# Designing a minibinder against a PIN domain-containing protein

The target is a PIN domain-containing protein with this sequence: MNSLLLDTHAWAWSLTDDKRLSAKAIALIEKAETILVSPISLFEIGQKVRLGKWPEMEPFVGRLAELLQEQGAIAAALTPEVCLAAAKMDWAHRDPFDRLLAATAMQNGMPIISADSIFDELVGNQLWIARFW

The starting design is a minibinder of 84 residues: EERRRAFRERRRELRGRVRRLLIRLRIFLLFMRLIEEAVKNAKSPSRKKSLKELLEEYRRYYRRAKKEYREALAEYLADEREAQ

The two are predicted to dock like this:
């Protein structure tokens, strides 16, 4: 288990070593060979900044792709297959960002780092690995 | 044999930590640069004040990260001298 997908908040907090990251998340990120971040997370941050919902990220929003590169994280593919899997997933949770992140984790066969326990509803899906926090 | 394996693993861990802390320093420097540009471009005194406060917060983060990096580097270099 050397690869991890970060959800949007986990990624943003990883850039600054924010205290909202759990001790377990920090340890897993430090030990991982590969950290994946979905392009949908950059979109989510940009949208929330535009809507006034994430003002602390406003100075950084124009350079999110550069920050991803400087961190050494890998941009996960946001393919038609991921998008359709997210749309069709048997999961009552409606948030399109969370659905796309879950589908990305499943397609890449890796766990997600996320504080949001809603992902635990996916336990039992054959493609779902785990959520760590 | 087992001691040699543990020694190589410890050195890899120390080197990896030094590298990760250096990357973190570079990210904090980029953040500070971006905030400094935002201060220059702020259109109201209240926005400029809040950005200057954010800049000071990131300067504190950078100083703490630099201390951690220096400590990790010192540990790595001490271990390297013992290997020689």
């Amino acid at each position: 288990m050397n690869s991890l997908l970060l959800d949007t908040h986990a990624w943003a907090w990883s850039l600054t070593d924010d205290k909202r990251l759990s001790a377990k998340a920090i340890a897993l990120i430090e030990k991982a060979e590969t950290i994946l971040v979905s392009p949908i997370s950059l979109f989510e941050i940009g949208q929330k900044v535009r809507l006034g919902k994430w003002p602390e990220m406003e100075p950084f929003v124009g350079r999110l792709a550069e920050l991803l590169q400087e961190q050494g994280a890998i941009a996960a593919a946001l393919t038609p297959e991921v998008c359709l899997a997210a749309a069709k997933m048997d999961w009552a949770h409606r948030d399109p960002f969370d659905r796309l992140l879950a589908a990305t984790a499943m397609q890449n066969g890796m766990p997600i780092i996320s504080a949001d326990s809603i992902f635990d509803e996916l336990v039992g899906n054959q493609l779902w690995i785990a959520r760590f926090w | 044999e087992e001691r040699r394996r543990a020694f190589r693993e410890r050195r890899r861990e120390l080197r990896g930590r030094v590298r990760r802390l250096l990357i973190r320093l570079r990210i904090f420097l980029l953040f500070m640069r971006l905030i400094e540009e935002a201060v220059k471009n702020a259109k109201s005194p209240s926005r400029k004040k809040s950005l200057k406060e954010l800049l000071e917060e990131y300067r504190r983060y950078y100083r703490r990260a630099k201390k951690e990096y220096r400590e990790a580097l010192a540990e790595y270099l001490a271990d390297e001298r013992e290997a020689q």

The site is mostly helical. Target L15, T16, F60 and L67 form a largely nonpolar patch, bordered by the acidic D17, E30, E58, E66 and E70, the basic R63 and the polar Q71. The binder lays its first helix across this surface, and its second helix adds a few contacts. All structures here are computed, and the binding outcomes are estimates that no experiment has tested.

Trial 1. The change is E80L, at a position in the binder's second helix that has no lasting contact with the target. Predicted binding is about the same, and the starting design stays. Leucine makes no contact either, probably because the position is too far from the site.

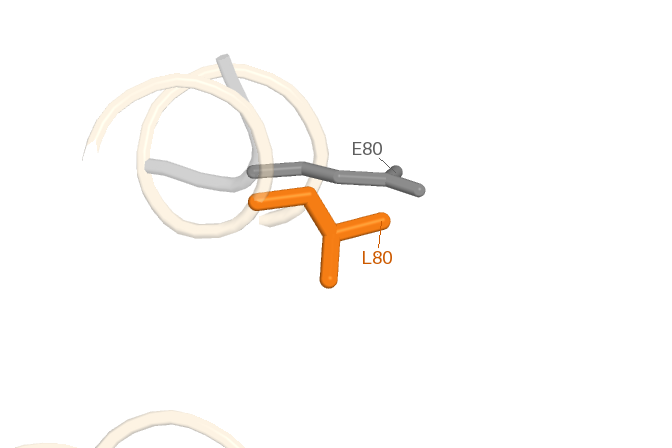
Binder change E80L, with the old side chain gray and the new one orange; target residues, blue in close-ups, are too distant to appear. Each close-up shows one of several predicted models, with close polar atoms joined by dashes; the text goes by what most predictions agree on, which may be fewer bonds.

Trial 2. I27L, F31Y and L51P come together. Binder I27 rests against target L15, E70 and Q71, binder F31 covers target L15, T16, F60 and L67, and binder L51 grazes target P59. The variant is predicted to bind much worse and is dropped. It has no reliable placement on the target, so its contacts are unknown. A hydroxyl on the nonpolar patch or a proline in the second helix could be responsible.

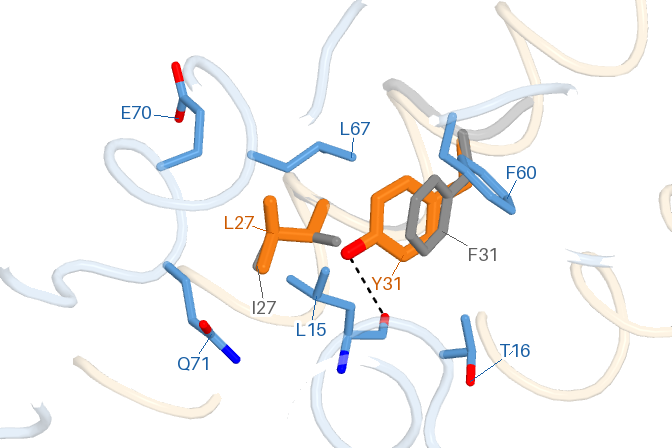
Binder changes F31Y and I27L, with target L15, T16, F60, L67, E70 and Q71.

Trial 3. R26H, L30Y and F31N alter the first helix. Binder R26 forms a salt bridge with target E70, binder L30 lies against target E66 and L67, and binder F31 sits on the nonpolar patch. Predicted binding is worse, and the changes are discarded. The model cannot settle on a bound arrangement. Small, polar asparagine may cover the patch poorly, though its effect is not isolated.

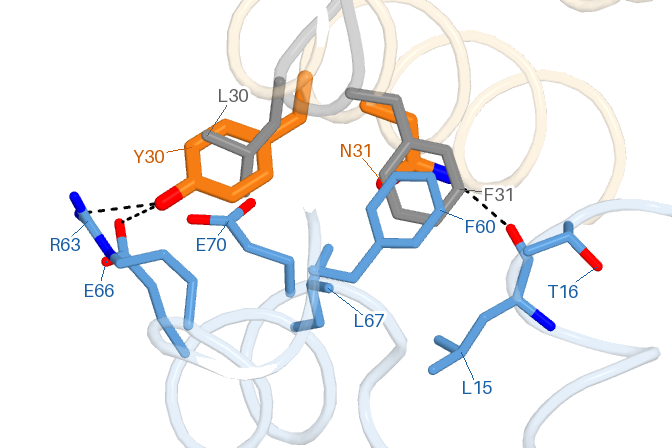
Binder changes F31N and L30Y, with target residues including L15, F60, E66 and L67.

Trial 4. The changes are R20Y, I27T and Y58H. Binder R20 touches target E30, binder I27 meets target L15, E70 and Q71, and binder Y58 reaches from the second helix to target T16 and F60. This design is predicted to bind worse and is set aside. Its position on the target is uncertain, but threonine and histidine both offer less nonpolar surface than the residues they replace, a plausible cost.

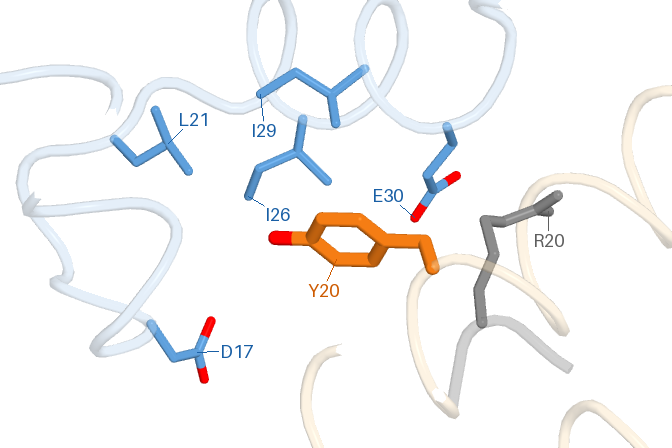
Binder change R20Y, with target D17, L21, I26, I29 and E30.

Trial 5. L30D, R33K and R47K are tried together. Binder L30 contacts target E66 and L67, binder R33 has no regular partner, and binder R47 pairs with target E58. The prediction is for worse binding, so the starting design remains. No dependable complex emerges. The lysines preserve charge, which makes aspartate the likelier problem, since it puts a negative charge near target E66 and E70.

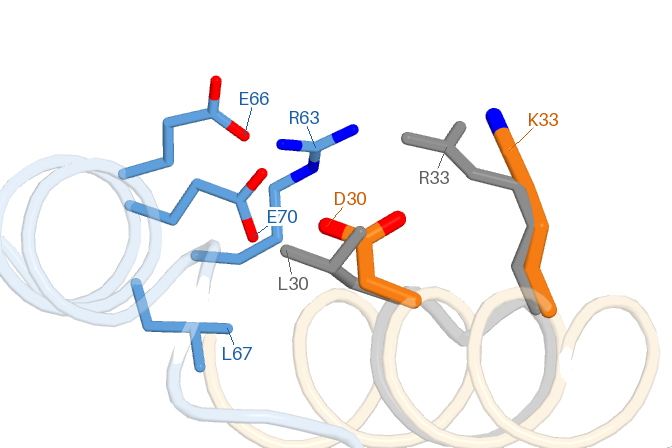
Binder changes L30D and R33K, with target R63, E66, L67 and E70.

Trial 6. R26K replaces the binder arginine that pairs with target E70. Predicted binding is essentially unchanged, and the change is not kept. Lysine holds no lasting contact, which suggests that this salt bridge adds little. Exposed charge pairs often gain little because water already solvates both partners well.

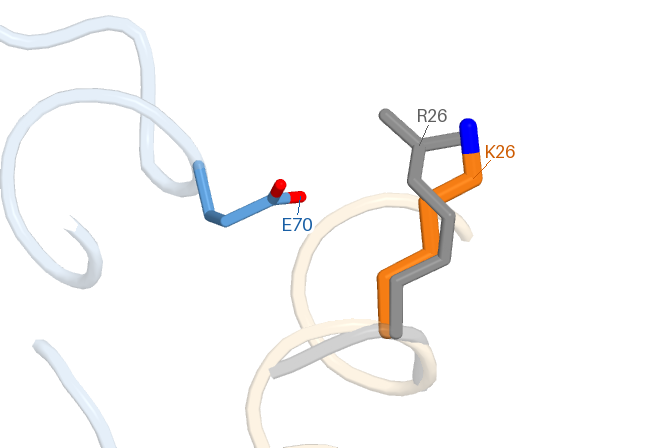
Binder change R26K, with target E70.

Trial 7. R33M removes a charge from a first-helix position that does not consistently touch the target. The variant is predicted to bind about as well as the starting design, which stays. Methionine finds no partner either, so the position seems to matter little here.

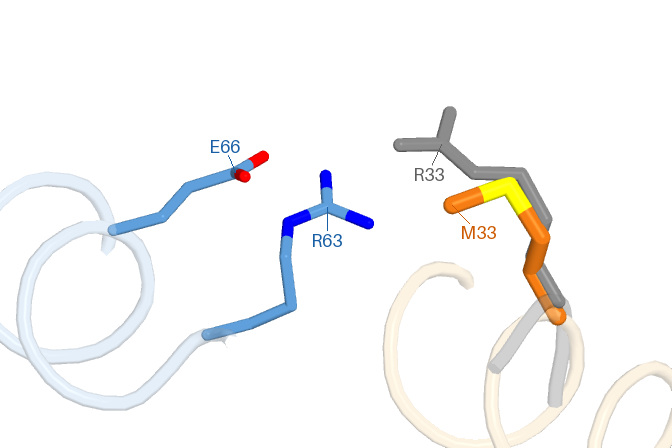
Binder change R33M, with target R63 and E66.

Trial 8. The changes are R24D, F31Q and L51D. Binder R24 forms salt bridges with target D17 and E30, binder F31 covers the nonpolar patch, and binder L51 brushes target P59. Much worse binding is predicted, and nothing is kept. The modelled complex is too uncertain to read for contacts. Reversing a charge beside acidic partners while making the helix face more polar could account for the loss.

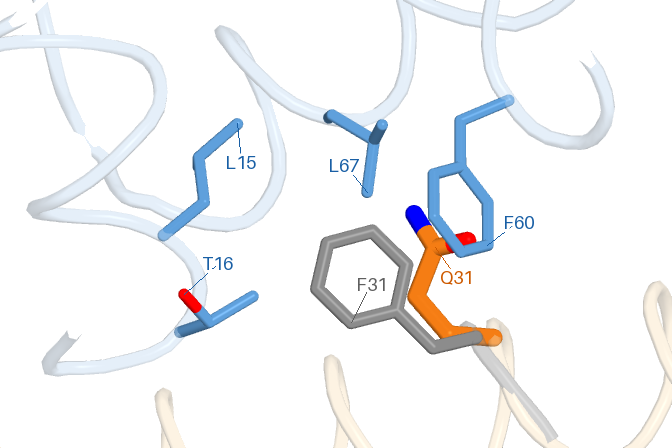
Binder change F31Q, with the variant laid onto the earlier design's pose beside target L15, T16, F60 and L67.

Trial 9. G16A adds a methyl group in the first helix, where the glycine has no persistent target contact. The design is predicted to bind better and becomes the best design so far. Alanine does not engage the target either, so contacts do not explain the gain. It favors helices more than glycine does and may steady the binding helix.

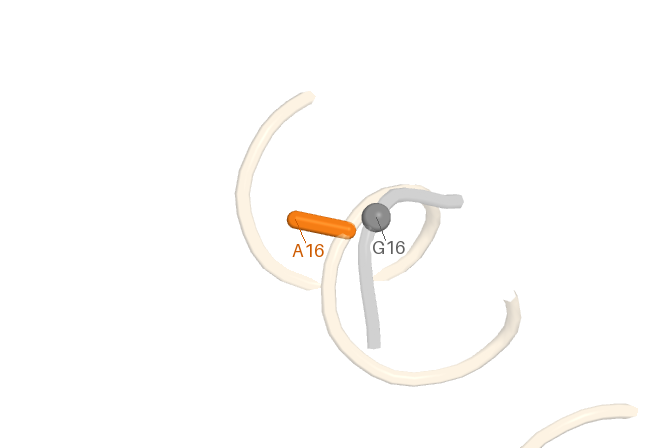
Binder change G16A, with no target residue near enough to draw.

Trial 10. R24M, L30M and F31P are made on the design carrying G16A. Binder R24 pairs with target D17, binder L30 lies on target E66 and L67, and binder F31 occupies the nonpolar patch. Predicted binding is much worse, and the variant is dropped. It cannot be placed with confidence. Proline probably distorts the helix in the middle of the interface, and losing the arginine's charge may add to the cost.

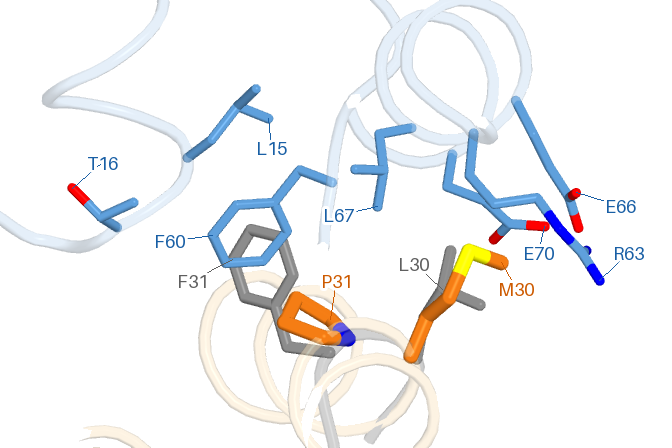
Binder changes L30M and F31P, with target residues including L15, F60, E66 and L67.

Trial 11. R20K, F28Y and I35R come next. In the best design so far, binder R20 lies against target E30, forming a salt bridge and a hydrogen bond to its backbone. Binder F28 touches target T16, and binder I35 touches target F60. The variant is predicted to bind much worse and is discarded. Its binding geometry is unresolved. A charged arginine against target F60 is one plausible cause, though the other changes may contribute.

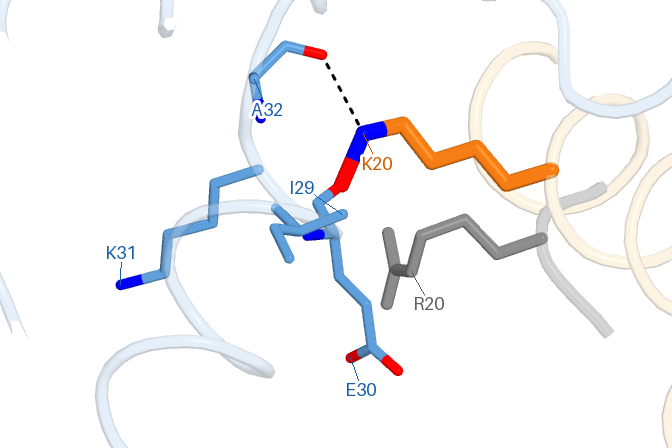
Binder change R20K, with target I29, E30, K31 and A32.

Trial 12. R24E, L30N and L51F replace, respectively, the binder's partner for target D17, its contact with target E66 and L67, and its light touch on target P59. Binding is predicted to be much worse, so none is retained. There is no trustworthy arrangement to inspect. Glutamate may repel target D17, and asparagine is probably a poor match for target L67.

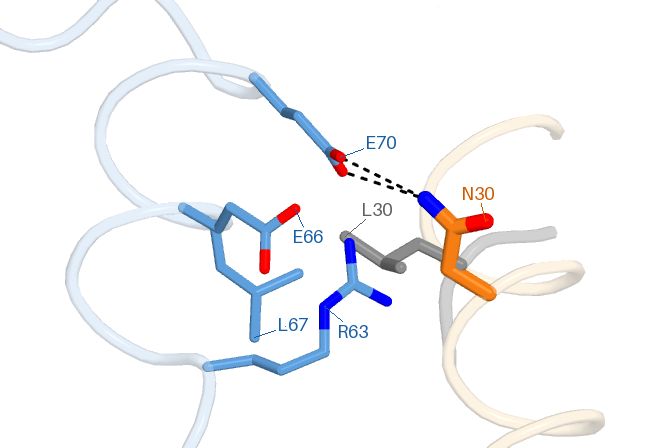
Binder change L30N, with target R63, E66, L67 and E70.

Trial 13. R20F exchanges the binder arginine that bonds to target E30 for an aromatic ring. This design is predicted to bind much better, and the change is carried forward. Binder F20 sits against target I26 and E30, binder R17 takes over the salt bridge to target E30, and binder F28 gains contact with target D17. The ring probably buries nonpolar surface that arginine used poorly, while the acid still gets a partner.

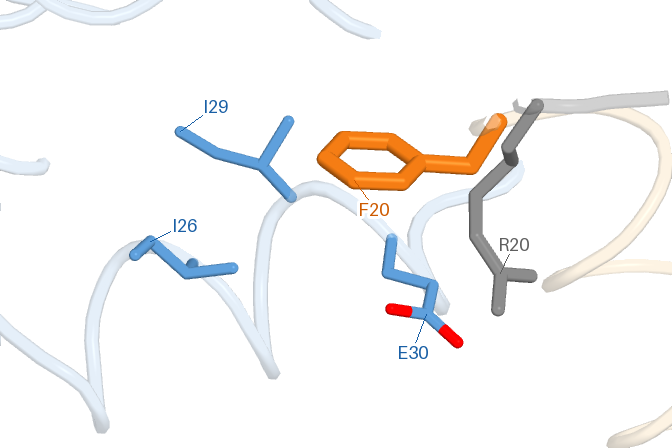
Binder change R20F, with target I26, I29 and E30.

Trial 14. The changes are F31I, R47Y and Y61K. Binder F31 contacts target L15, T16, F60 and L67, binder R47 pairs with target E58, and binder Y61, in the second helix, has no regular partner. Better binding is predicted, and all three are kept. Binder I31 rests on target F60, binder Y47 skims target E58 and P59, and binder K61 donates a hydrogen bond to the backbone of target T16. Binder R26 and Y58 also settle against target E70 and T16, respectively. The new hydrogen bond may help, but the credit cannot be divided. Position 31 evidently does not require a ring.

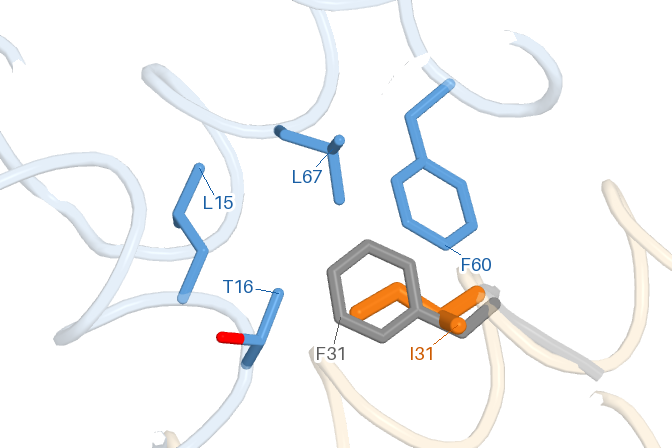
Binder change F31I, with target L15, T16, F60 and L67.

Trial 15. E13H, F20Y and L34Q all lie in the first helix. Binder E13 pairs with target K31, binder F20 meets target I26 and E30, and binder L34 meets target F60 and R63. Predicted binding holds about level, and the changes are not adopted. Tyrosine and glutamine keep their predecessors' contacts, while histidine only grazes target K31. Elsewhere, the binder gains contacts with target E58, R63 and L67, but binder I35 and Y58 leave target F60 and binder E37 loses its salt bridge. These shifts may offset one another.

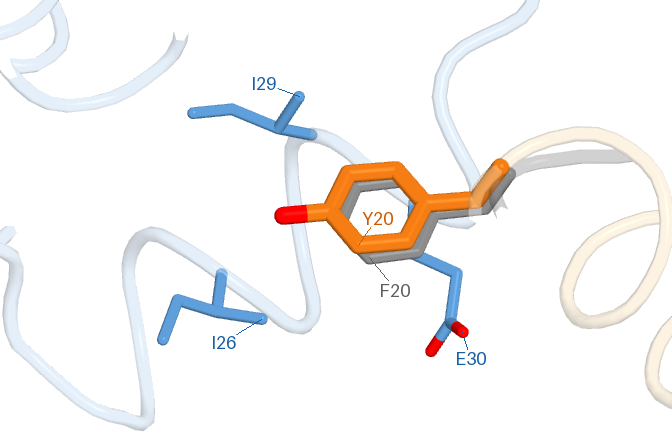
Binder change F20Y, with target I26, I29 and E30.

Trial 16. E37R, L54I and Y58H are combined. Binder E37 pairs with target R63, binder L54 lightly touches target P59 and F60, and binder Y58 lies against target T16 and F60. The variant is predicted to bind worse and is dropped. Binder R37 puts a positive charge near target R63, binder I54 loses contact, and binder H58 only brushes target T16. Binder I27 gains target L67, while binder R26 loses its packing against target E70. Repulsion and thinner packing may both contribute.

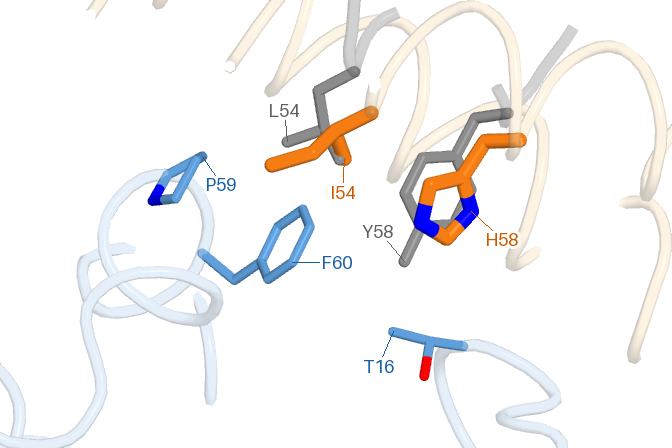
Binder changes Y58H and L54I, with target T16, P59 and F60.

Trial 17. I35Y enlarges a binder side chain that rests on target F60. Predicted binding is worse, so isoleucine stays. Tyrosine reaches both target P59 and F60, but binder Y58 loses target F60 and binder E37 loses its salt bridge to target R63. The larger ring seems to make its own contacts at its neighbors' expense.

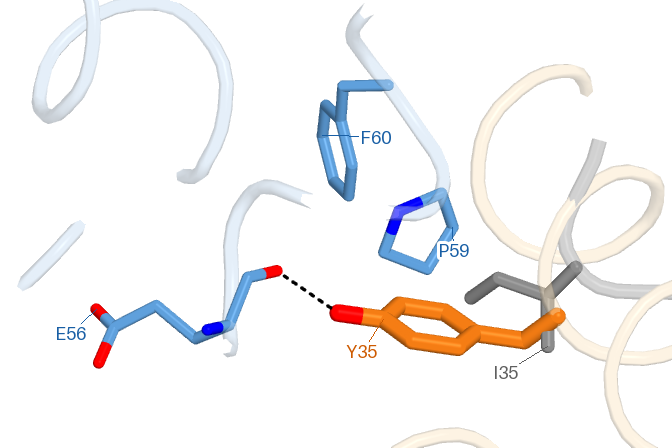
Binder change I35Y, with target E56, P59 and F60.

Trial 18. E37D shortens the binder acid that pairs with target R63. The variant is predicted to bind about equally well, and the best design so far stands. Aspartate does not hold the salt bridge, while binder Y47 gains a hydrogen bond to target E58. Either the bridge is worth little or the new bond compensates.

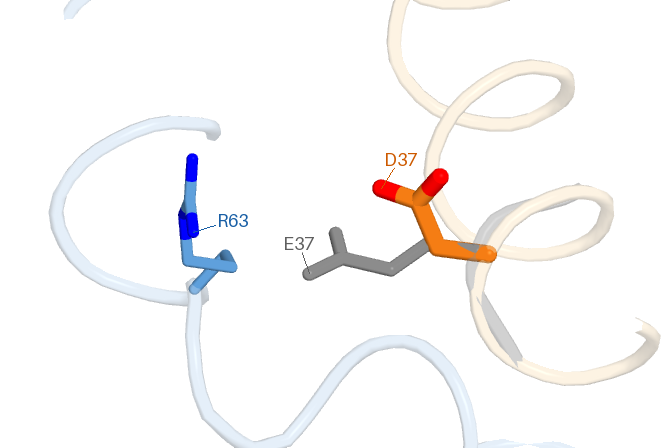
Binder change E37D, with target R63.

Trial 19. L34I, E37D and Y58F are made together. Binder L34 contacts target F60 and R63, binder E37 pairs with target R63, and binder Y58 touches target T16 and F60. The design is predicted to bind better, and all three changes are kept. Binder I34 adds target L67 to leucine's contacts, binder D37 forms the salt bridge this time, and binder F58 retains only target T16. Binder L30 and I31 gain target E70 and T16, respectively. Since E37D alone makes little difference, the gain probably involves the other changes or the combination.

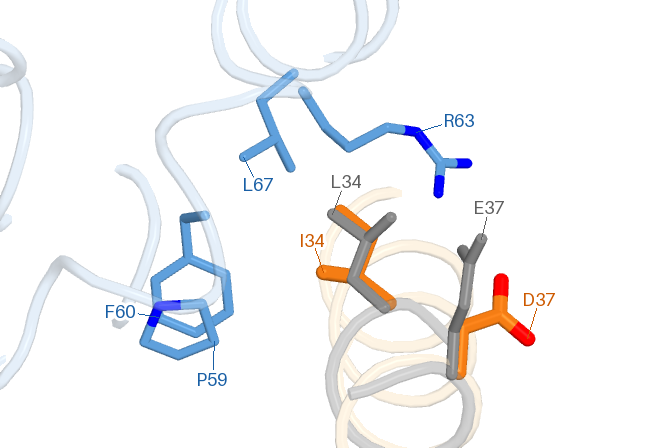
Binder changes L34I and E37D, with target P59, F60, R63 and L67.

The best design overall comes from trial 19 and carries G16A, R20F, F31I, L34I, E37D, R47Y, Y58F and Y61K. It is predicted to bind much better than the starting design, and its interface is modelled with confidence.

Its sequence is: EERRRAFRERRRELRARVRFLLIRLRIFLLIMRIIEDAVKNAKSPSYKKSLKELLEEFRRKYRRAKKEYREALAEYLADEREAQ

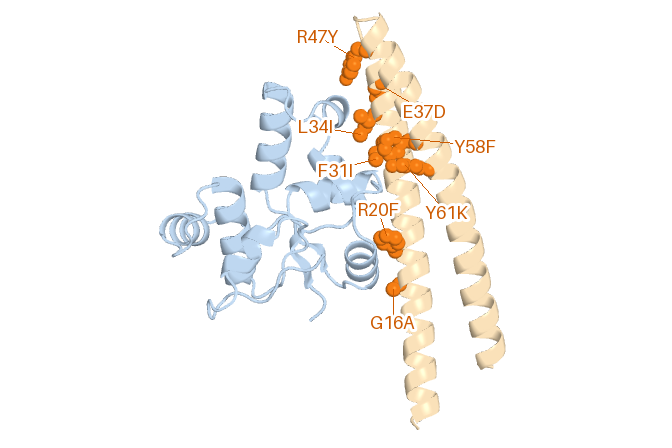
The whole final complex, with the target pale blue, the binder pale orange and side chains that differ from the start as orange spheres.

The predictions favor a helix with a nonpolar face. Binder I27, F28, L30, I31, I34 and I35 together cover target L15, T16, F60 and L67, supported by binder F58 from the second helix. The clearest single gain is phenylalanine at binder position 20, which in the final model meets target I26, I29 and E30; tyrosine also appears tolerated there. Away from the contacts, alanine is favored over glycine at binder position 16.

Around that face, the favored design matches the target's charges. Binder R17, R24 and R26 pair with target E30, D17 and E70, respectively, binder D37 pairs with target R63, and binder K61 bonds to the backbone of target T16 and D17. The bridges from binder positions 26 and 37 can each be lost at little predicted cost.

The predictions disfavor tyrosine in place of binder I35. Other cautions are less certain because they come from combined changes. In the binder, they argue against proline within either helix, acids at 24, polar side chains at 27, 30 or 31, arginine at 35 or 37, and histidine at 58.